# Single-residue changes in a helical minibinder against a mitochondrial inheritance protein 19 homolog

The target is the altered inheritance of mitochondria protein 19 homolog from Schizosaccharomyces. All structures and outcomes below were computed with a structure prediction model; none was measured in an assay.

Target sequence: MENKELRKSYFQRIYQSYIPAYAFGGALIASVPRAFKRPYGGPFVPGCLLCGGFNAIGGLAIASGDLTNGSGICTAWSIAYLMINATKSIKSFRLYPIALTTFATANAVGYGKTFMNEY

Starting binder sequence: SAEEVERLRREVEYGAEIIDFMAEKAAEKNAENPGSSPLSQSLLLRALRLAKLFMLEVLREAEEEAEEEAENN

Predicted complex (target, then binder):
């Protein structure tokens, strides 16, 4: 009898919006100068551009009202970022790469849940 | 190093499996409810494929670098 919509967490409601996608995409694009100067432990330049660009595209789709497809795009590219970068970021013990990996993990989980709930 | 490349291979293969699962879910939804947004659905499938291809390309380059290092020893 209870409405399951009342059990949605604040976390899940954030991942109903484009904001985390644009924030992460923007952070990756802003990381391009650092990726050029500090490749150890952090993402490399093509990774920043592609993962950042596709997260922005996913965010644009969400902002345009297509939550299902936009969340799928963001999930896939956050997963790609993690598979390439997570281990080297954690092993680096540097705040900047670890923060990006943490952000990617949150987006993969949050948008992943959104994608699965829409399908 | 060879150990780092092997770990990357396992991670990329796992990520590719997840992406394939997402593509299957998207295809199931399209078959059940042919959408009014066919462009957005095509965009999703292309973005999923490109994510997989990007990971595989990064892995291929890492494998080539490791093979070159092994040959120099």
């Amino acid at each position: 009898m209870e409405n399951k919509e009342l059990r949605k967490s604040y976390f899940q409601r954030i991942y109903q919006s484009y904001i985390p996608a644009y924030a992460f995409g923007g952070a990756l694009i802003a990381s391009v100068p650092r990726a050029f100067k500090r490749p150890y432990g952090g993402p490399f330049v093509p990774g920043c551009l592609l993962c950042g660009g596709f997260n922005a595209i996913g965010g644009l789709a969400i902002a345009s009202g297509d939550l299902t497809n936009g969340s799928g795009i963001c999930t896939a590219w956050s997963i790609a970022y993690l598979m390439i970068n997570a281990t080297k970021s954690i092993k680096s013990f540097r705040l900047y790469p670890i923060a990006l990996t943490t952000f990617a993990t949150a987006n993969a989980v949050g948008y992943g849940k959104t994608f699965m709930n829409e399908y | 190093s060879a150990e780092e490349v092997e770990r990357l291979r396992r991670e990329v293969e796992y990520g590719a499996e997840i992406i394939d699962f997402m593509a299957e879910k998207a295809a199931e939804k399209n078959a059940e409810n042919p959408g009014s947004s066919p462009l957005s659905q095509s965009l999703l499938l292309r973005a999923l494929r490109l994510a997989k291809l990007f990971m595989l390309e990064v892995l291929r380059e890492a494998e080539e670098e490791a093979e070159e290092e092994a040959e120099n020893n």

## Lys25 to Leu

The first step changed Lys25, on binder helix 1, to Leu. Predicted affinity was essentially unchanged, and the template kept Lys25. The lysine had packed against target Met116; the leucine packed against Met116 and Phe115. Leucine suits these nonpolar neighbors, but lysine's long carbon chain probably served nearly as well.

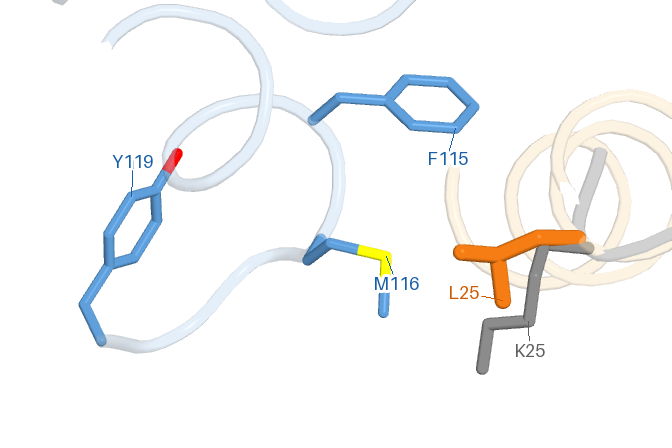
Close-up of Lys25 to Leu, with the old side chain in gray, the new one in orange and target residues Phe115, Met116 and Tyr119 in blue. Dashes in these pictures mark polar contacts in a single prediction; some don't hold up in repeat predictions, and the text doesn't count them.

## Glu11 to Lys

Glu11, also on helix 1, was changed to Lys, reversing its charge. Predicted affinity held level, so Glu11 stayed in the template. Both side chains packed against target Met83, and the lysine added a hydrogen bond to target Thr87. That extra bond brought no visible gain, perhaps because the shared contact with Met83 mattered more than the charge.

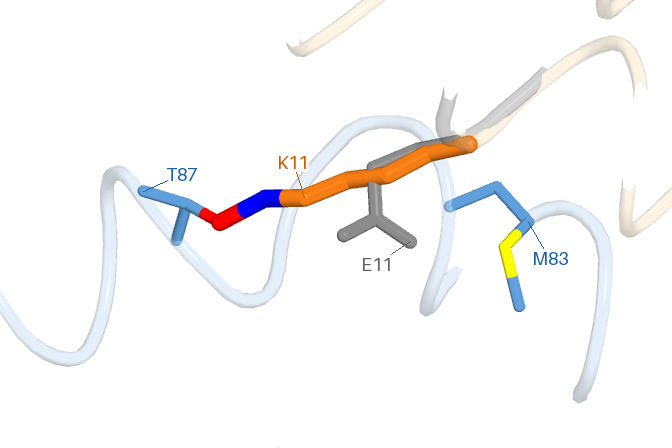
Close-up of Glu11 to Lys, with target residues Met83 and Thr87 drawn.

## Ala51 to Leu

At Ala51, on binder helix 2, a change to Leu made predicted affinity fall sharply. The template retained the alanine, which packed against target Ala76 and Trp77. The model gave no reliable placement for Leu51, so its contacts cannot be read. The likely problem was size: leucine is considerably bulkier than alanine, and this spot lies directly against the target.

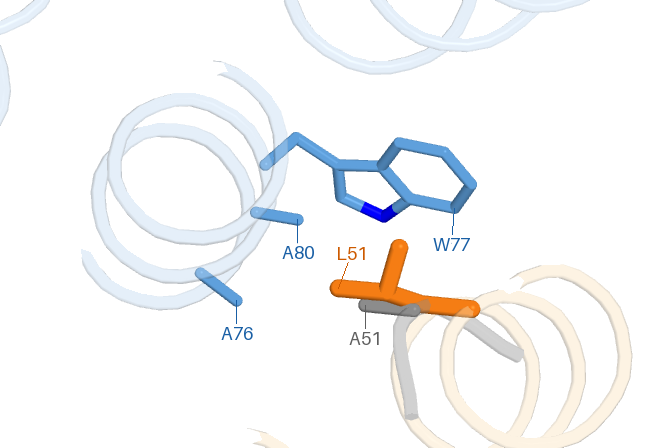
Close-up of Ala51 to Leu, with target residues Ala76, Trp77 and Ala80 drawn.

## Ala51 to Tyr

The same alanine was next changed to Tyr, and predicted affinity again fell by a large margin. Ala51 therefore remained, with its contacts to target Ala76 and Trp77. Tyrosine, like leucine before it, could not be placed reliably. Its aromatic ring and hydroxyl offered no evident compensation for the added bulk, which is again the simplest explanation.

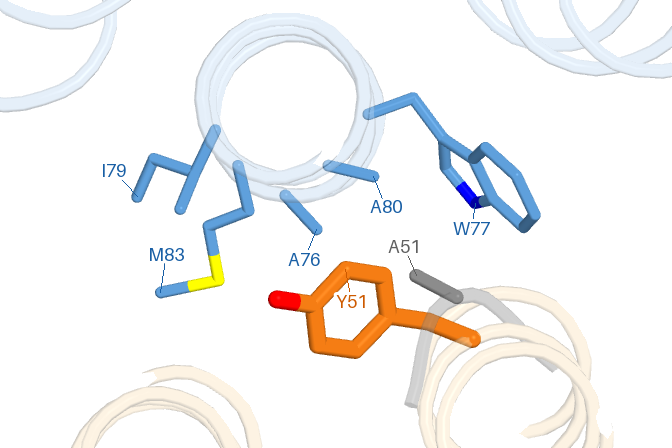
Close-up of Ala51 to Tyr, with target residues Ala76, Trp77, Ile79, Ala80 and Met83 drawn.

## Ala26 to Tyr

Changing Ala26, on helix 1, to Tyr left predicted affinity about where it was, and the template was not altered. The alanine had made no steady contact with the target. The tyrosine packed against target Thr68 and Phe115 and formed a hydrogen bond to Asn69, while binder Ile19 gained a contact with target Ala76. The contacts alone do not explain why these additions failed to register. The position did, however, appear to tolerate a large side chain.

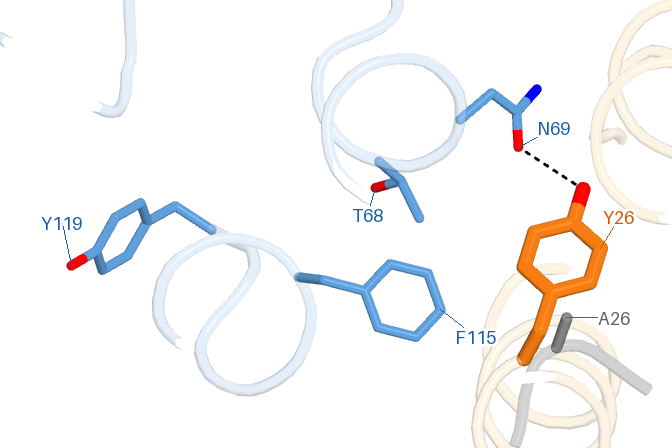
Close-up of Ala26 to Tyr, with target residues Thr68, Asn69, Phe115 and Tyr119 drawn.

## Val12 to Ala

Predicted affinity dropped heavily when Val12, on helix 1, became Ala, so the valine was kept. Val12 had no steady target contact, whereas Ala12 packed against target Met83. Elsewhere, binder Met55 lost its contact with target Ile84, and binder Val58 lost its contact with Phe44. The local contact does not account for the fall; the losses on helix 2 suggest that the smaller side chain disturbed how the binder sat.

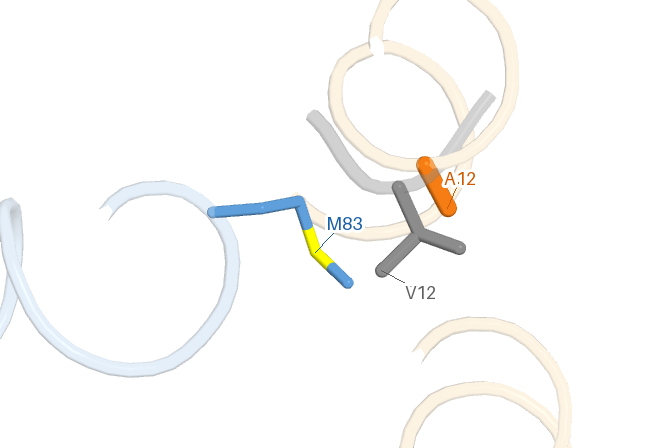
Close-up of Val12 to Ala, with target residue Met83 drawn.

## Ile19 to Tyr

The change of Ile19, on helix 1, to Tyr brought a large fall in predicted affinity, and Ile19 stayed. The isoleucine had made only a marginal contact with target Ala76. Tyr19 gained much more: packing against Ala76 and Ile79, and side-chain hydrogen bonds to the backbone of Ala76 and Ala80. Binder Ala26 also picked up Phe115. But three helix 2 contacts disappeared: Leu43 with Ile73, Ala51 with Ala76, and Val58 with Phe44. The bulkier tyrosine may have gained its own contacts at the expense of helix 2.

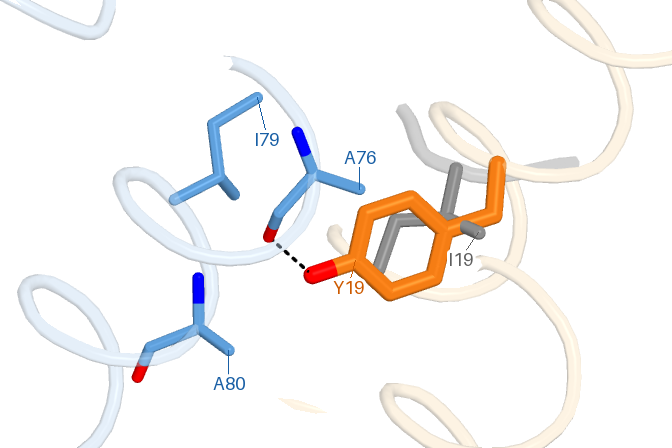
Close-up of Ile19 to Tyr, with target residues Ala76, Ile79 and Ala80 drawn.

## Leu8 to Tyr

Leu8, near the start of helix 1, was changed to Tyr. This lowered predicted affinity plainly, though less than the heaviest falls so far, and the template kept Leu8. The leucine had only grazed target Met83 and Ile84; the tyrosine packed against Ile84, and binder Leu50 gained Trp77. Nothing in these contacts explains the loss. A larger, more polar side chain may simply have fitted less well beside nonpolar residues.

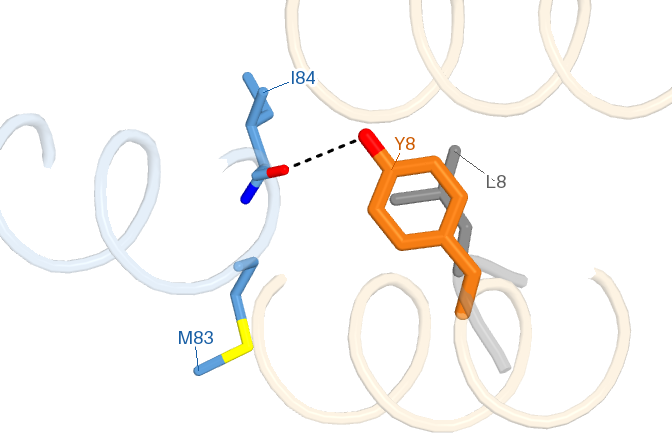
Close-up of Leu8 to Tyr, with target residues Met83 and Ile84 drawn.

## Arg7 to Ile

With Arg7, on helix 1, changed to Ile, predicted affinity scarcely moved. Arg7 was retained. It had touched target Thr87 only lightly, while Ile7 packed against it more firmly. Losing the positive charge also removed a like charge from the neighborhood of target Lys91, yet neither effect produced a detectable benefit, which suggests that this edge contributes little.

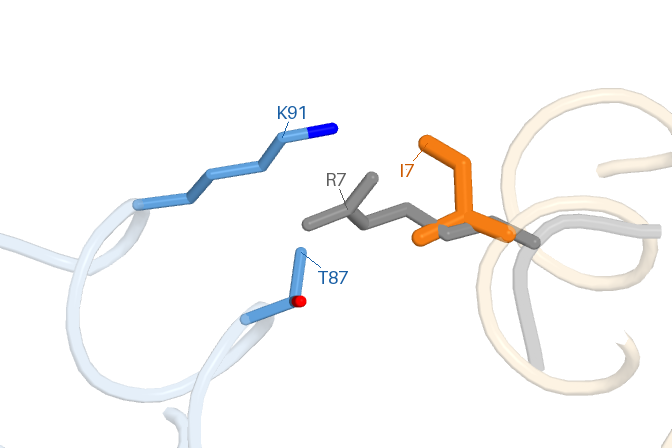
Close-up of Arg7 to Ile, with target residues Thr87 and Lys91 drawn.

## Phe54 to Tyr

Phe54, on helix 2, was changed to Tyr, and predicted affinity rose. The change was carried forward, making Tyr54 part of the template. The phenylalanine had packed against target Phe44, Gly47, Leu50, Trp77 and Ile84. The tyrosine kept its packing with Leu50, Trp77 and Ile84, and its side chain formed a hydrogen bond to the backbone of Gly47. Contacts with Phe44 were lost, both here and from binder Val58. The probable advantage was that tyrosine preserved an aromatic ring while adding a polar group that found a partner.

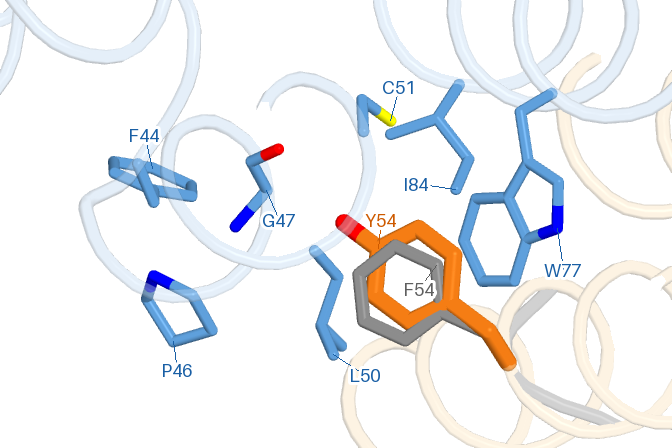
Close-up of Phe54 to Tyr, with target residues Phe44, Pro46, Gly47, Leu50, Cys51, Trp77 and Ile84 drawn.

## Leu50 to Met

On the template now carrying Tyr54, Leu50 of helix 2 was changed to Met. Predicted affinity did not shift appreciably, and Leu50 was kept. Either side chain packed against target Phe54, and with methionine present, binder Tyr54 also packed against target Gly47. Leucine and methionine are both nonpolar and similar in size, which probably made them interchangeable here.

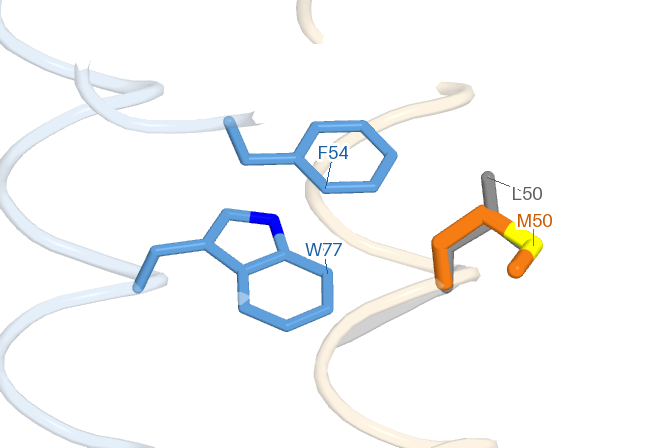
Close-up of Leu50 to Met, with target residues Phe54 and Trp77 drawn.

## Ala51 to His

A further change at Ala51, this time to His, caused another steep fall in predicted affinity. The template held on to the alanine and its packing against target Ala76 and Trp77. As with leucine and tyrosine, the histidine had no dependable modelled position. Those three side chains differ in polarity and aromaticity but are all much larger than alanine, so bulk remains the explanation that fits them all.

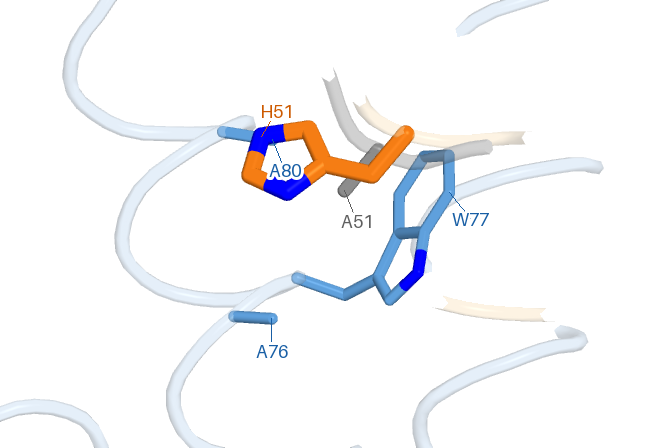
Close-up of Ala51 to His, with target residues Ala76, Trp77 and Ala80 drawn.

## Val12 to Tyr

Val12 was revisited with a change to Tyr, and predicted affinity fell plainly. Valine stayed in the template. Both residues made only a glancing contact with target Met83. Binder Ile19 gained Ala76 and binder Tyr54 gained Gly47, but binder Met55 lost Ile84, as it had with Ala12. Since a smaller and a larger residue both did worse, a side chain of intermediate size may be needed here, although direct target contacts do not show why.

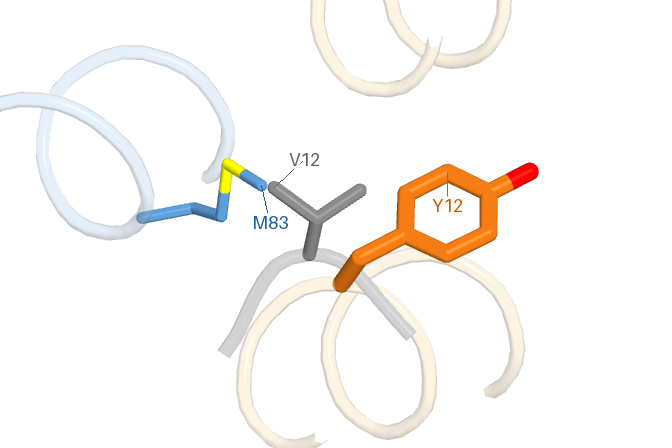
Close-up of Val12 to Tyr, with target residue Met83 drawn.

## Lys29 to Ile

Lys29, on helix 1, was changed to Ile with no meaningful effect on predicted affinity, so the lysine remained. Its side chain had formed a hydrogen bond to the backbone of target Glu118 and packed against Tyr119. Ile29 gave up both and packed against Thr68 and Phe115 instead. One plausible reading is that the polar contact lost and the nonpolar contact gained roughly offset each other.

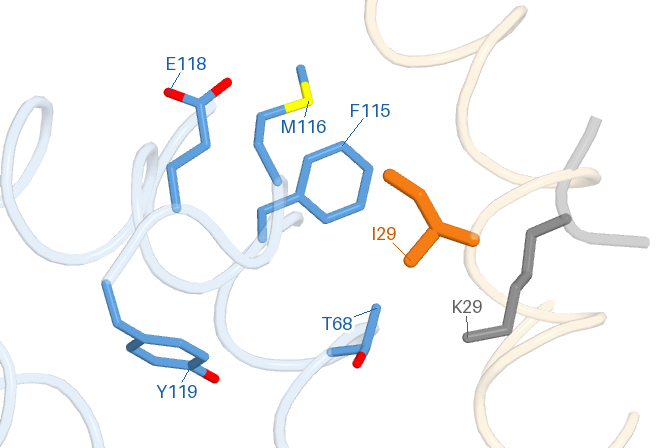
Close-up of Lys29 to Ile, with target residues Thr68, Phe115, Met116, Glu118 and Tyr119 drawn.

## Glu11 to Leu

Glu11 was tested again, now as Leu, and predicted affinity stayed much the same. The template kept the glutamate. Leu11 preserved the packing against target Met83; binder Ile19 gained Ala76, while binder Arg7 lost Thr87. Acidic, basic and nonpolar side chains had now all performed alike here, suggesting that charge at this position matters little.

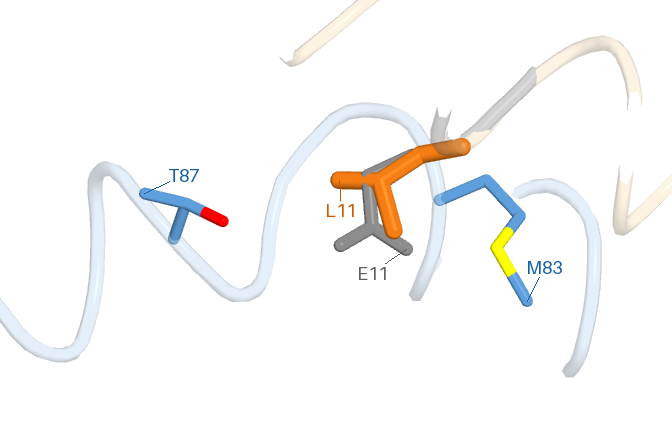
Close-up of Glu11 to Leu, with target residues Met83 and Thr87 drawn.

## Ser40 to Thr

Changing Ser40, on helix 2, to Thr raised predicted affinity, and Thr40 entered the template beside Tyr54. The serine had formed a hydrogen bond to target Asp66. The threonine kept that bond, added one to Asn69 and packed against Asp66. Threonine retains serine's hydroxyl and adds a methyl group, which probably allowed closer packing without sacrificing the polar contact.

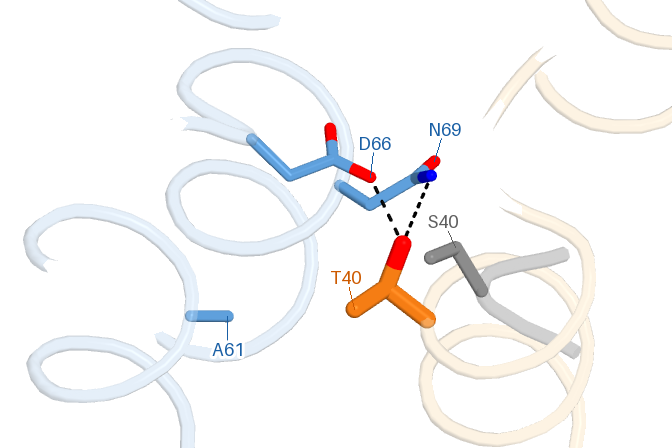
Close-up of Ser40 to Thr, with target residues Ala61, Asp66 and Asn69 drawn.

The best design overall was this last one, which combines Phe54 to Tyr with Ser40 to Thr. Its predicted affinity was higher than that of the starting binder, and its interface was modelled with confidence.

Final binder sequence: SAEEVERLRREVEYGAEIIDFMAEKAAEKNAENPGSSPLTQSLLLRALRLAKLYMLEVLREAEEEAEEEAENN

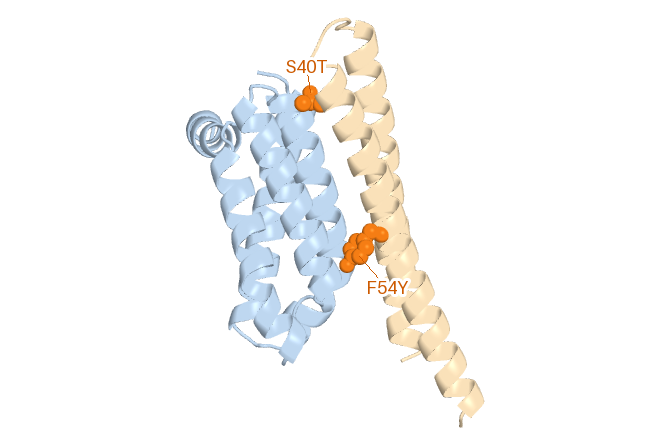
The whole final complex, with the target in pale blue, the binder in pale orange and the side chains that differ from the start as orange spheres.

## What this target wants from a binder

The predictions favor a helix 2 that lies close to the target and combines nonpolar packing with a few well-placed polar groups. Position 54 favors tyrosine over phenylalanine: an aromatic ring beside target Leu50, Trp77 and Ile84, with a hydroxyl able to reach the Gly47 backbone. Position 40 favors threonine over serine, near target Asp66 and Asn69. Position 51 should stay small; alanine fits against Ala76 and Trp77, and each larger residue tried there was predicted to be much worse. At position 50, leucine and methionine served equally well against target Phe54.

On helix 1, the predictions favor keeping Val12, Ile19 and Leu8. Tyrosine was unfavorable at all three, and alanine was also unfavorable at position 12, though the contacts only partly explain these results. Positions 7, 11, 25, 26 and 29 tolerated the changes tried, so they look like poor places to seek large gains through single changes.

New contacts alone were not a dependable guide. Tyr19 gained hydrogen bonds and packing yet fared far worse, while contacts elsewhere were lost. A change is best judged by whether it preserves the rest of the interface as well as by what it adds.